The target is a hemerythrin HHE cation binding domain-containing protein from Burkholderiaceae.

Target sequence: MSLTTILKGEHQEIFRLLEACRDLGLTDAGRAKLKEAKALVMAHLAREDRSLYPQMQQHAVTKDLATSYASEMKGISQEVLTFFDSLERGKTGMDFARQMGAAIVHLRQRMTREEIRLYPAFDQHCA

Starting minibinder sequence: MAWPPADVRFWAKARRDMLRLRRRLRRLIRAGADPGEIRRTRDDYVGIRGFVEFFPPPAFWNQ

The predicted pose of the binder on its target:
């Protein structure tokens, strides 16, 4: 199984866990699904840092693209981790809802861009 | 699974707030308001909309 197939599978599983939380509501069971999603997001980002970006940065054709995505991903990662920290601290209310919604929207947009641009570039030049 | 009534009420309030933010954002843009105020309002709207659309109670999934 190729690296980018594994990475896309992780995107799908992250969103399956978020949808499970949606189906359960913001109950203890739903919040447990969010904790599982956090762990998978962290493992996913570590896999990209360990296995994807170093290879892309070794090739002139993909180096600038990889650098740009790695920089942007840091911002999204901090937003997502800040959301998960708020969840673990028991935050509630409209500010928390906005923070959760923003994190989910930005994560989906980023993962879509990875699948459309970043991962195909890896497959073409680094696989 | 049925949500606790408090969670349904919370979501309904979030949806009302989303609609108020959408109207406010449209008003600010039409008036040519301060770009910082427009940006902050848009960010709040996008965030609350993300919550409302992703976490509807089961009773609202087909509305």

All structures and outcomes here are computed predictions, and real binding may differ.

## Variant 1: G50L

G50, in the binder's second helix, only grazes target G101 and V105. Upon G50L, the complex is predicted to form far less readily, and no reliable pose emerges. Glycine probably lets the two helices approach more closely than leucine allows. The starting design remains the running best.

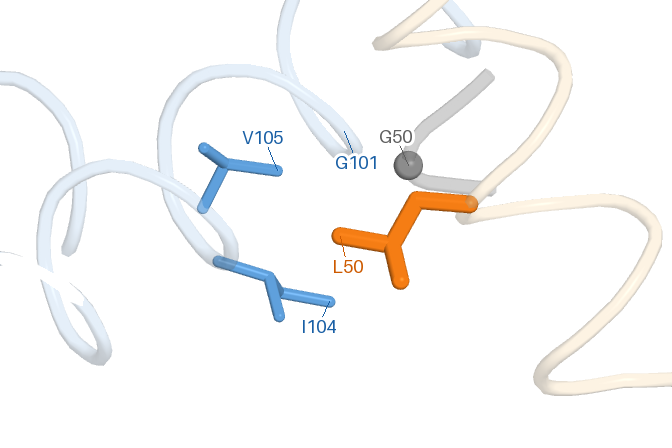
G50L near target G101, I104 and V105, with the old side chain gray, the new one orange and target residues blue. These views use one predicted model apiece and draw its polar contacts as dashes; the discussion ignores those that don't recur across predictions.

## Variant 2: A14N/D44W/G47Y/G50S

Binder A14 rests on target M94, and D44 forms a salt bridge with target R98. G47 lightly brushes target A97, R98, G101 and A102, while G50 sits by target G101 and V105. Scored against the target, this variant shows a large loss in predicted affinity, with no dependable pose. Crowding at the small residues and loss of the salt bridge are both plausible causes, but the swaps cannot be separated.

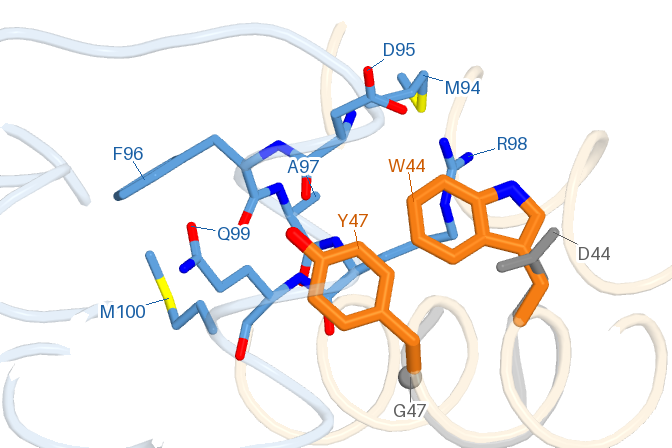
G47Y and D44W laid onto the earlier pose, beside target M94 through M100.

## Variant 3: D7Q

D7, in the binder's first helix, scarcely reaches target L26. The prediction for D7Q is favorable, and it becomes the running best. Q7 packs against target L26 and hydrogen-bonds to its backbone, although binder F55 loses target I104 and binder W61 loses target D23. Glutamine is longer than aspartate and can donate a hydrogen bond, which likely suits this target loop.

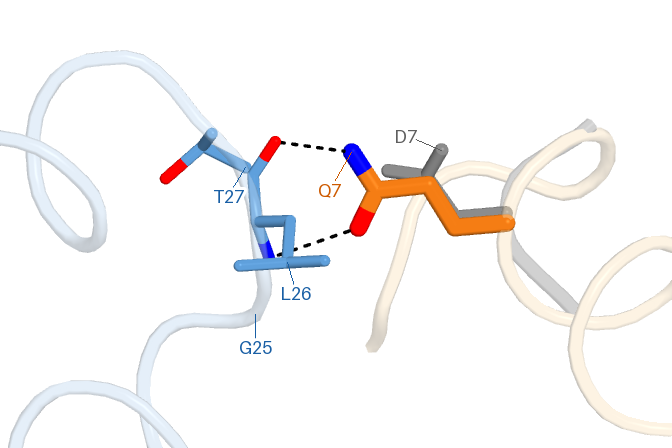
D7Q beside target G25, L26 and T27.

## Variant 4: K13I

K13, also in the first helix, lies against target M94. The K13I variant is expected to bind less strongly than the running best and is dropped. Isoleucine still packs on target M94, so the contacts do not explain the loss.

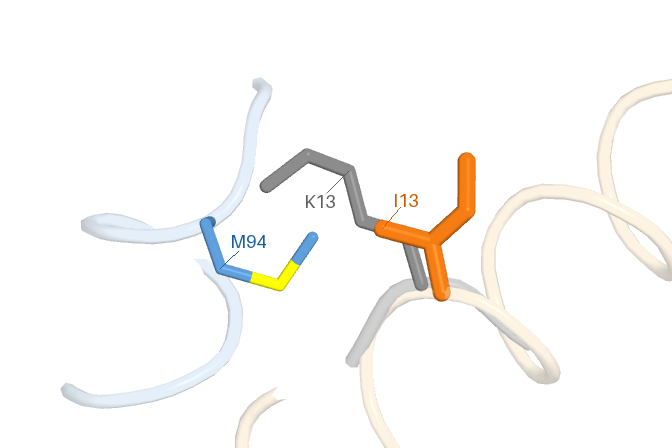
K13I beside target M94.

## Variant 5: F54Q

F54, at the end of the binder's second helix, covers target L18, R22 and I104. F54Q probably impairs binding, the model suggests, and is set aside. Q54 keeps target I104 and hydrogen-bonds to target R108, but gives up the other two contacts. Binder F55 and W61 pick up target I104 and R22 respectively, while binder W3 loses its hydrogen bond to the target R22 backbone. In this background, the gains apparently do not repay the losses.

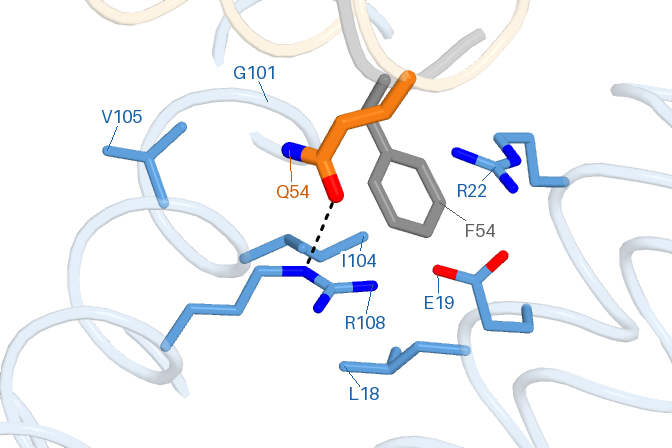
F54Q among target L18, R22, I104 and R108.

## Variant 6: F55Y

F55, in the loop after the second helix, nestles against target C21, R22, L26 and M100. After F55Y, the binder is predicted to bind about as before, so phenylalanine stays. Y55 hydrogen-bonds to the target L18 backbone and trades target L26 for I104, while binder F54 trades target R22 for F15. The site seems to accept either ring, with no net reward for the hydroxyl.

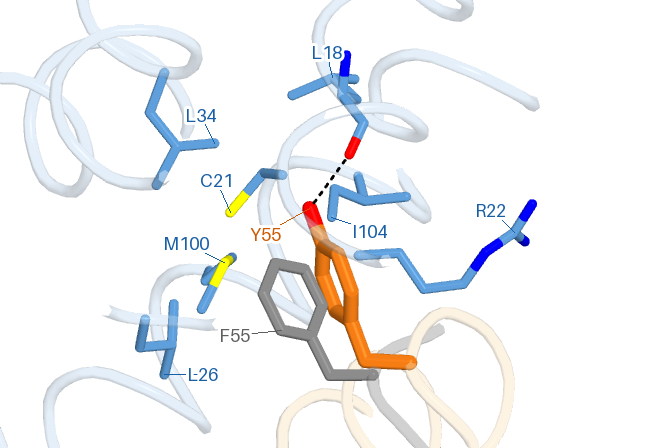
F55Y among target L18, C21, R22, L26, M100 and I104.

## Variant 7: Q7T/F10V/V46L/P56E

Binder Q7 holds target L26, and F10 spans target G93, M94 and A97. V46 has no lasting contact, and P56 skims target R22. Upon these swaps, the modelled complex forms less readily, and none is kept. T7 retains the backbone hydrogen bond and packs on target G25, while L46 and E56 make no stable contact. V10 loses all three partners and only grazes target L26, making the missing ring the likeliest cause, though it is not isolated.

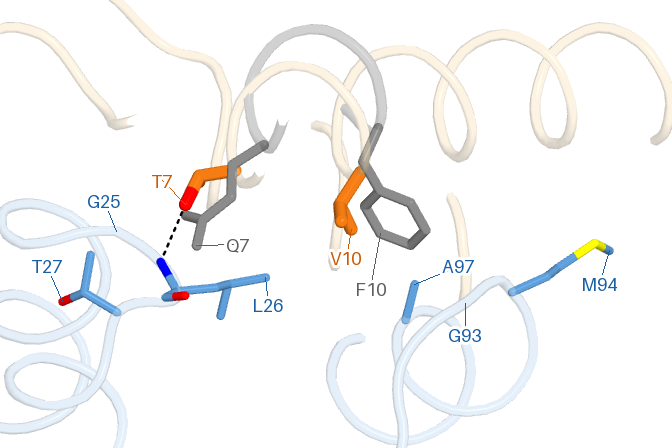
Q7T and F10V near target G25, L26, T27, G93, M94 and A97.

## Variant 8: M1N/Q7D/R15F/I29V

Binder M1 brushes target D23, Q7 bonds to the target L26 backbone, and R15 and I29 have no regular partner. This variant shows a loss in computed affinity and is discarded. D7 packs on target L26 without the hydrogen bond, and binder W3 loses its bond to the target R22 backbone. The other swaps leave their contacts unchanged, so undoing D7Q probably contributes.

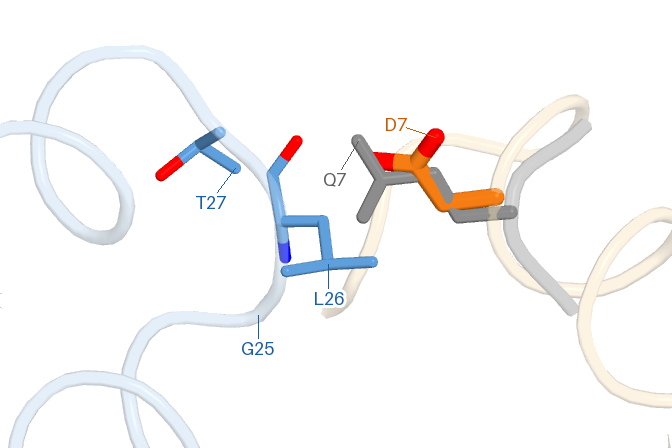
Q7D beside target G25, L26 and T27.

## Variant 9: M1N/D17E/F54Q/P56R

Binder M1, D17 and P56 make glancing contact with target D23, M94 and R22 respectively, while F54 packs on target L18, R22 and I104. The combination is predicted to be favorable, and all four swaps enter the running best.

The longer E17 packs on target M94. Q54 keeps target I104 and hydrogen-bonds to both target R108 and the L18 backbone. N1 has no stable contact, and R56 only skims target R22. Binder W3 moves its hydrogen bond to the target D23 backbone, I48 gains target M94, and F55 trades target R22 for G25. F54Q was unfavorable alone, when it lacked the L18 bond, so its value may depend on its companions. No single swap can take the credit.

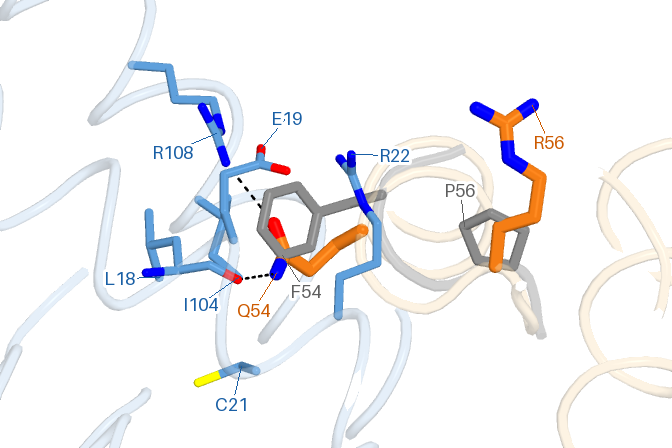
F54Q and P56R near target L18, R22, I104 and R108.

## Variant 10: E17S/G50P/E53D/F55R

Binder E17 leans on target M94, and F55 on target C21, G25, L26 and M100. G50 grazes target G101 and V105, and E53 grazes target R22. This variant is expected to bind far less strongly than the running best, and yields no credible pose. Proline could distort the second helix, and arginine brings charge to a largely nonpolar site, but neither is tested alone.

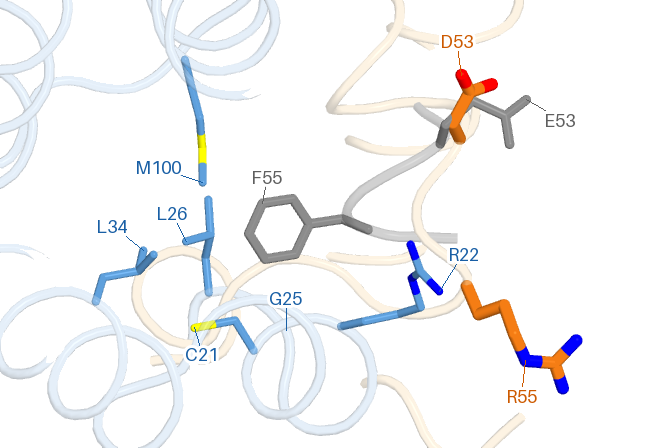
F55R and E53D laid onto the earlier pose, near target C21, R22, L26 and M100.

## Variant 11: K13E/A14I/G47H/F55Q

Binder K13 and A14 both touch target M94, G47 lies near target A97, R98, G101 and A102, and F55 sits against target C21, G25, L26 and M100. By the prediction, these swaps probably impair binding severely. No trustworthy pose remains, and they are dropped. Added bulk at 14 and 47, or removal of the ring at 55, could each be responsible.

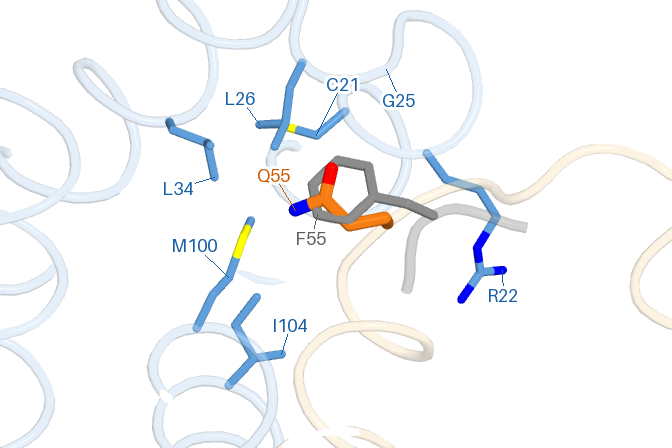
F55Q laid onto the earlier pose, among target C21, G25, L26 and M100.

## Variant 12: F10M/A14K/F51L/R56F

Binder F10 covers target G93, M94 and A97, and A14 adjoins target M94. F51 packs on target A97 and M100, and R56 skims target R22. After these swaps, the binder is predicted to bind much more loosely, without a settled pose, and the running best stands. Flexible aliphatic chains may replace the two rings poorly, and lysine may not fit where alanine does.

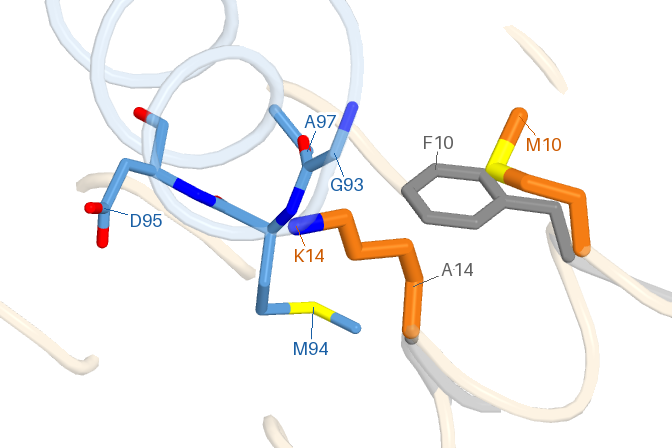
F10M and A14K laid onto the earlier pose, near target G93, M94 and A97.

## Variant 13: W3F/Q7K/F51I/R56Q

Binder W3 packs on target L24 and G25 and hydrogen-bonds to the target D23 backbone. Q7 holds target L26, F51 meets target A97 and M100, and R56 brushes target R22. Upon these swaps, the complex is computed to form far less readily, with no convincing pose, so none is retained. Phenylalanine lacks tryptophan's hydrogen-bond donor, and isoleucine covers less surface than the F51 ring. Either could matter.

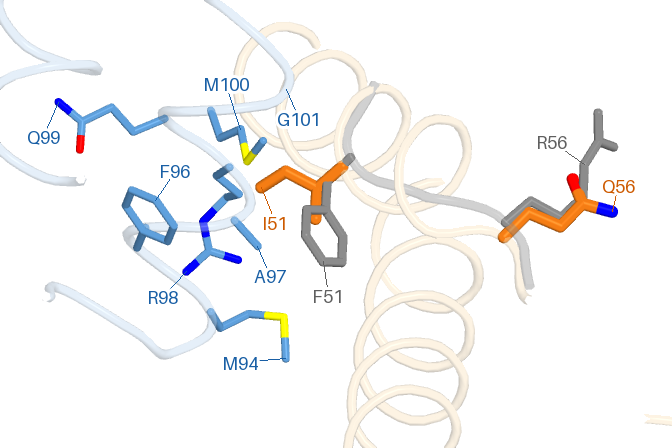
F51I and R56Q laid onto the earlier pose, with target A97, R98, M100 and G101.

## Variant 14: P4T/K13E/A31S/F60L

Binder P4 rests on target T27 and K13 on target M94, while A31 and F60 make no lasting contact. This variant shows a gain in predicted affinity and becomes the running best.

T4 lets go of target T27, E13 only grazes target M94, and S31 and L60 remain unengaged. Binder F55 regains target R22, and binder R56 forms a backbone-to-backbone hydrogen bond with it. Binder Q7 and I48 stop packing on target L26 and M94 respectively. The benefit may be indirect, through better seating of the loop around F55, and cannot be assigned to one swap.

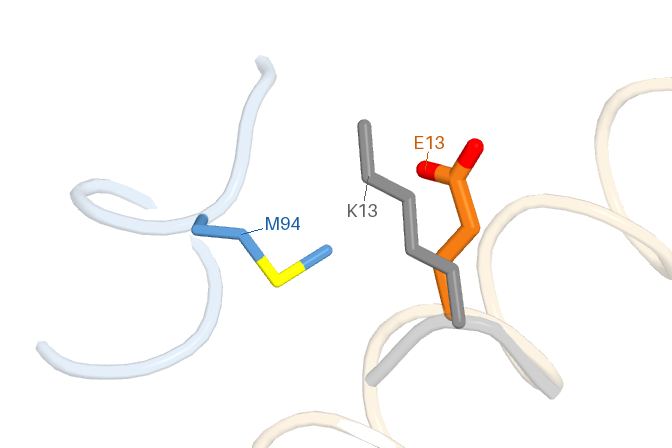
K13E beside target M94.

## Variant 15: Q54V

Binder Q54 packs on target I104 and hydrogen-bonds to target R108 and the L18 backbone. Q54V is predicted to be strongly unfavorable and is dropped. Valine keeps only target I104. Binder F51 gains target L26, but binder W3 loses its bond to target D23, and binder E53 and F55 lose their holds on target R22. Valine probably offers neither glutamine's hydrogen bonds nor phenylalanine's broad coverage.

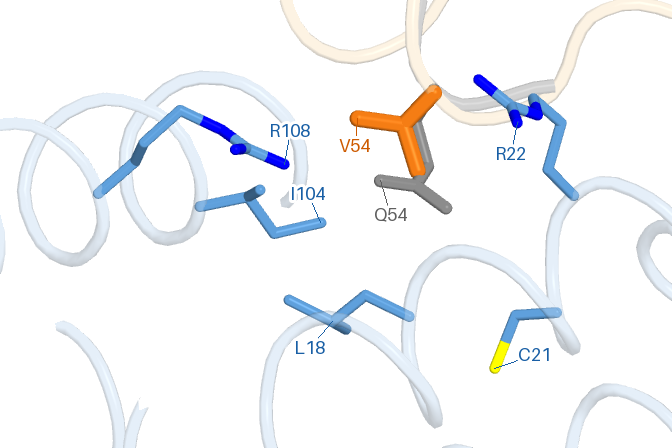
Q54V among target L18, R22, I104 and R108.

## Variant 16: D43E

D43, in the binder's second helix, has no regular target partner. The D43E variant is expected to bind about as strongly as the running best, which stays unchanged. E43 makes no stable contact either, as might be anticipated for a conservative swap outside the interface.

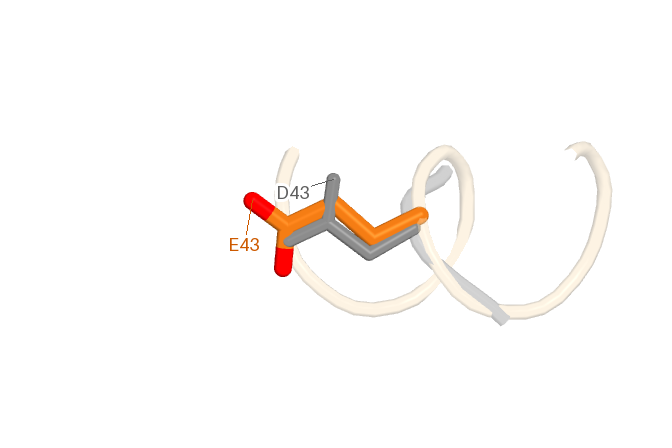
D43E, with no target residue close enough to be drawn.

## Variant 17: A14N

Binder A14 sits against target M94. In the model, A14N probably impairs binding severely, and alanine stays. The binder adopts a different pose, with N14 hydrogen-bonded to target Q109. The original site likely has little room for a larger side chain, which fits the poor outcomes of the combinations carrying asparagine, isoleucine or lysine here.

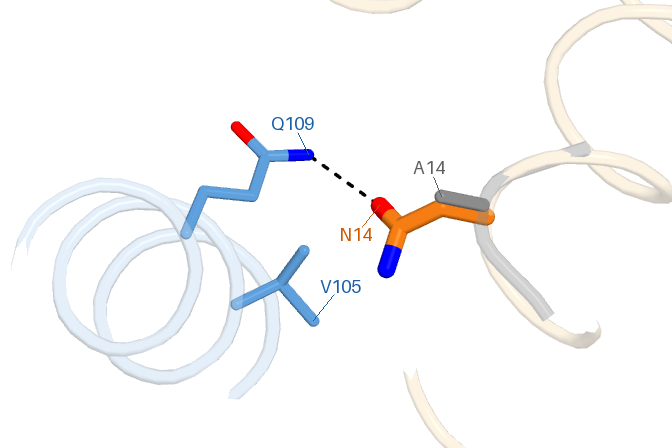
A14N near target V105 and Q109, with the old binder laid onto the new pose.

## What the predictions favor

The best design is variant 14, which carries M1N/P4T/D7Q/K13E/D17E/A31S/F54Q/P56R/F60L. It has a confidently modelled interface and is predicted to bind far better than the start.

Final sequence: NAWTPAQVRFWAEARREMLRLRRRLRRLIRSGADPGEIRRTRDDYVGIRGFVEQFRPPALWNQ

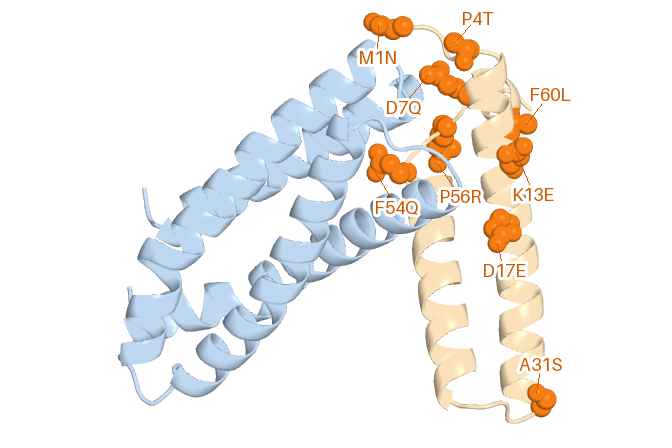
The final complex, with the target pale blue, the binder pale orange and side chains that differ from the start as orange spheres.

The predictions favor aromatic binder residues over the target's nonpolar patches: F10 on G93, M94 and A97, F51 on A97 and M100, and phenylalanine or tyrosine at 55 against C21, R22 and M100. Evidence for F10 and F51 comes only from combined swaps.

Around this core, they favor hydrogen bonds to the target backbone, from binder W3 to D23, Q7 to L26, Q54 to L18, and the backbone of R56 to R22, despite the like charges of that last pair. Q54 also reaches target R108, but is favored only alongside other swaps. Acidic binder E17 and D44 pair with target R98, where binder I48 also packs, though none of these is tested alone.

Small residues are favored where the helices meet: binder A14, G50 and, less certainly, G47. The changes to avoid are added bulk at those positions, valine at 54, isoleucine at 13, and probably removal of the rings at 10, 51 and 55.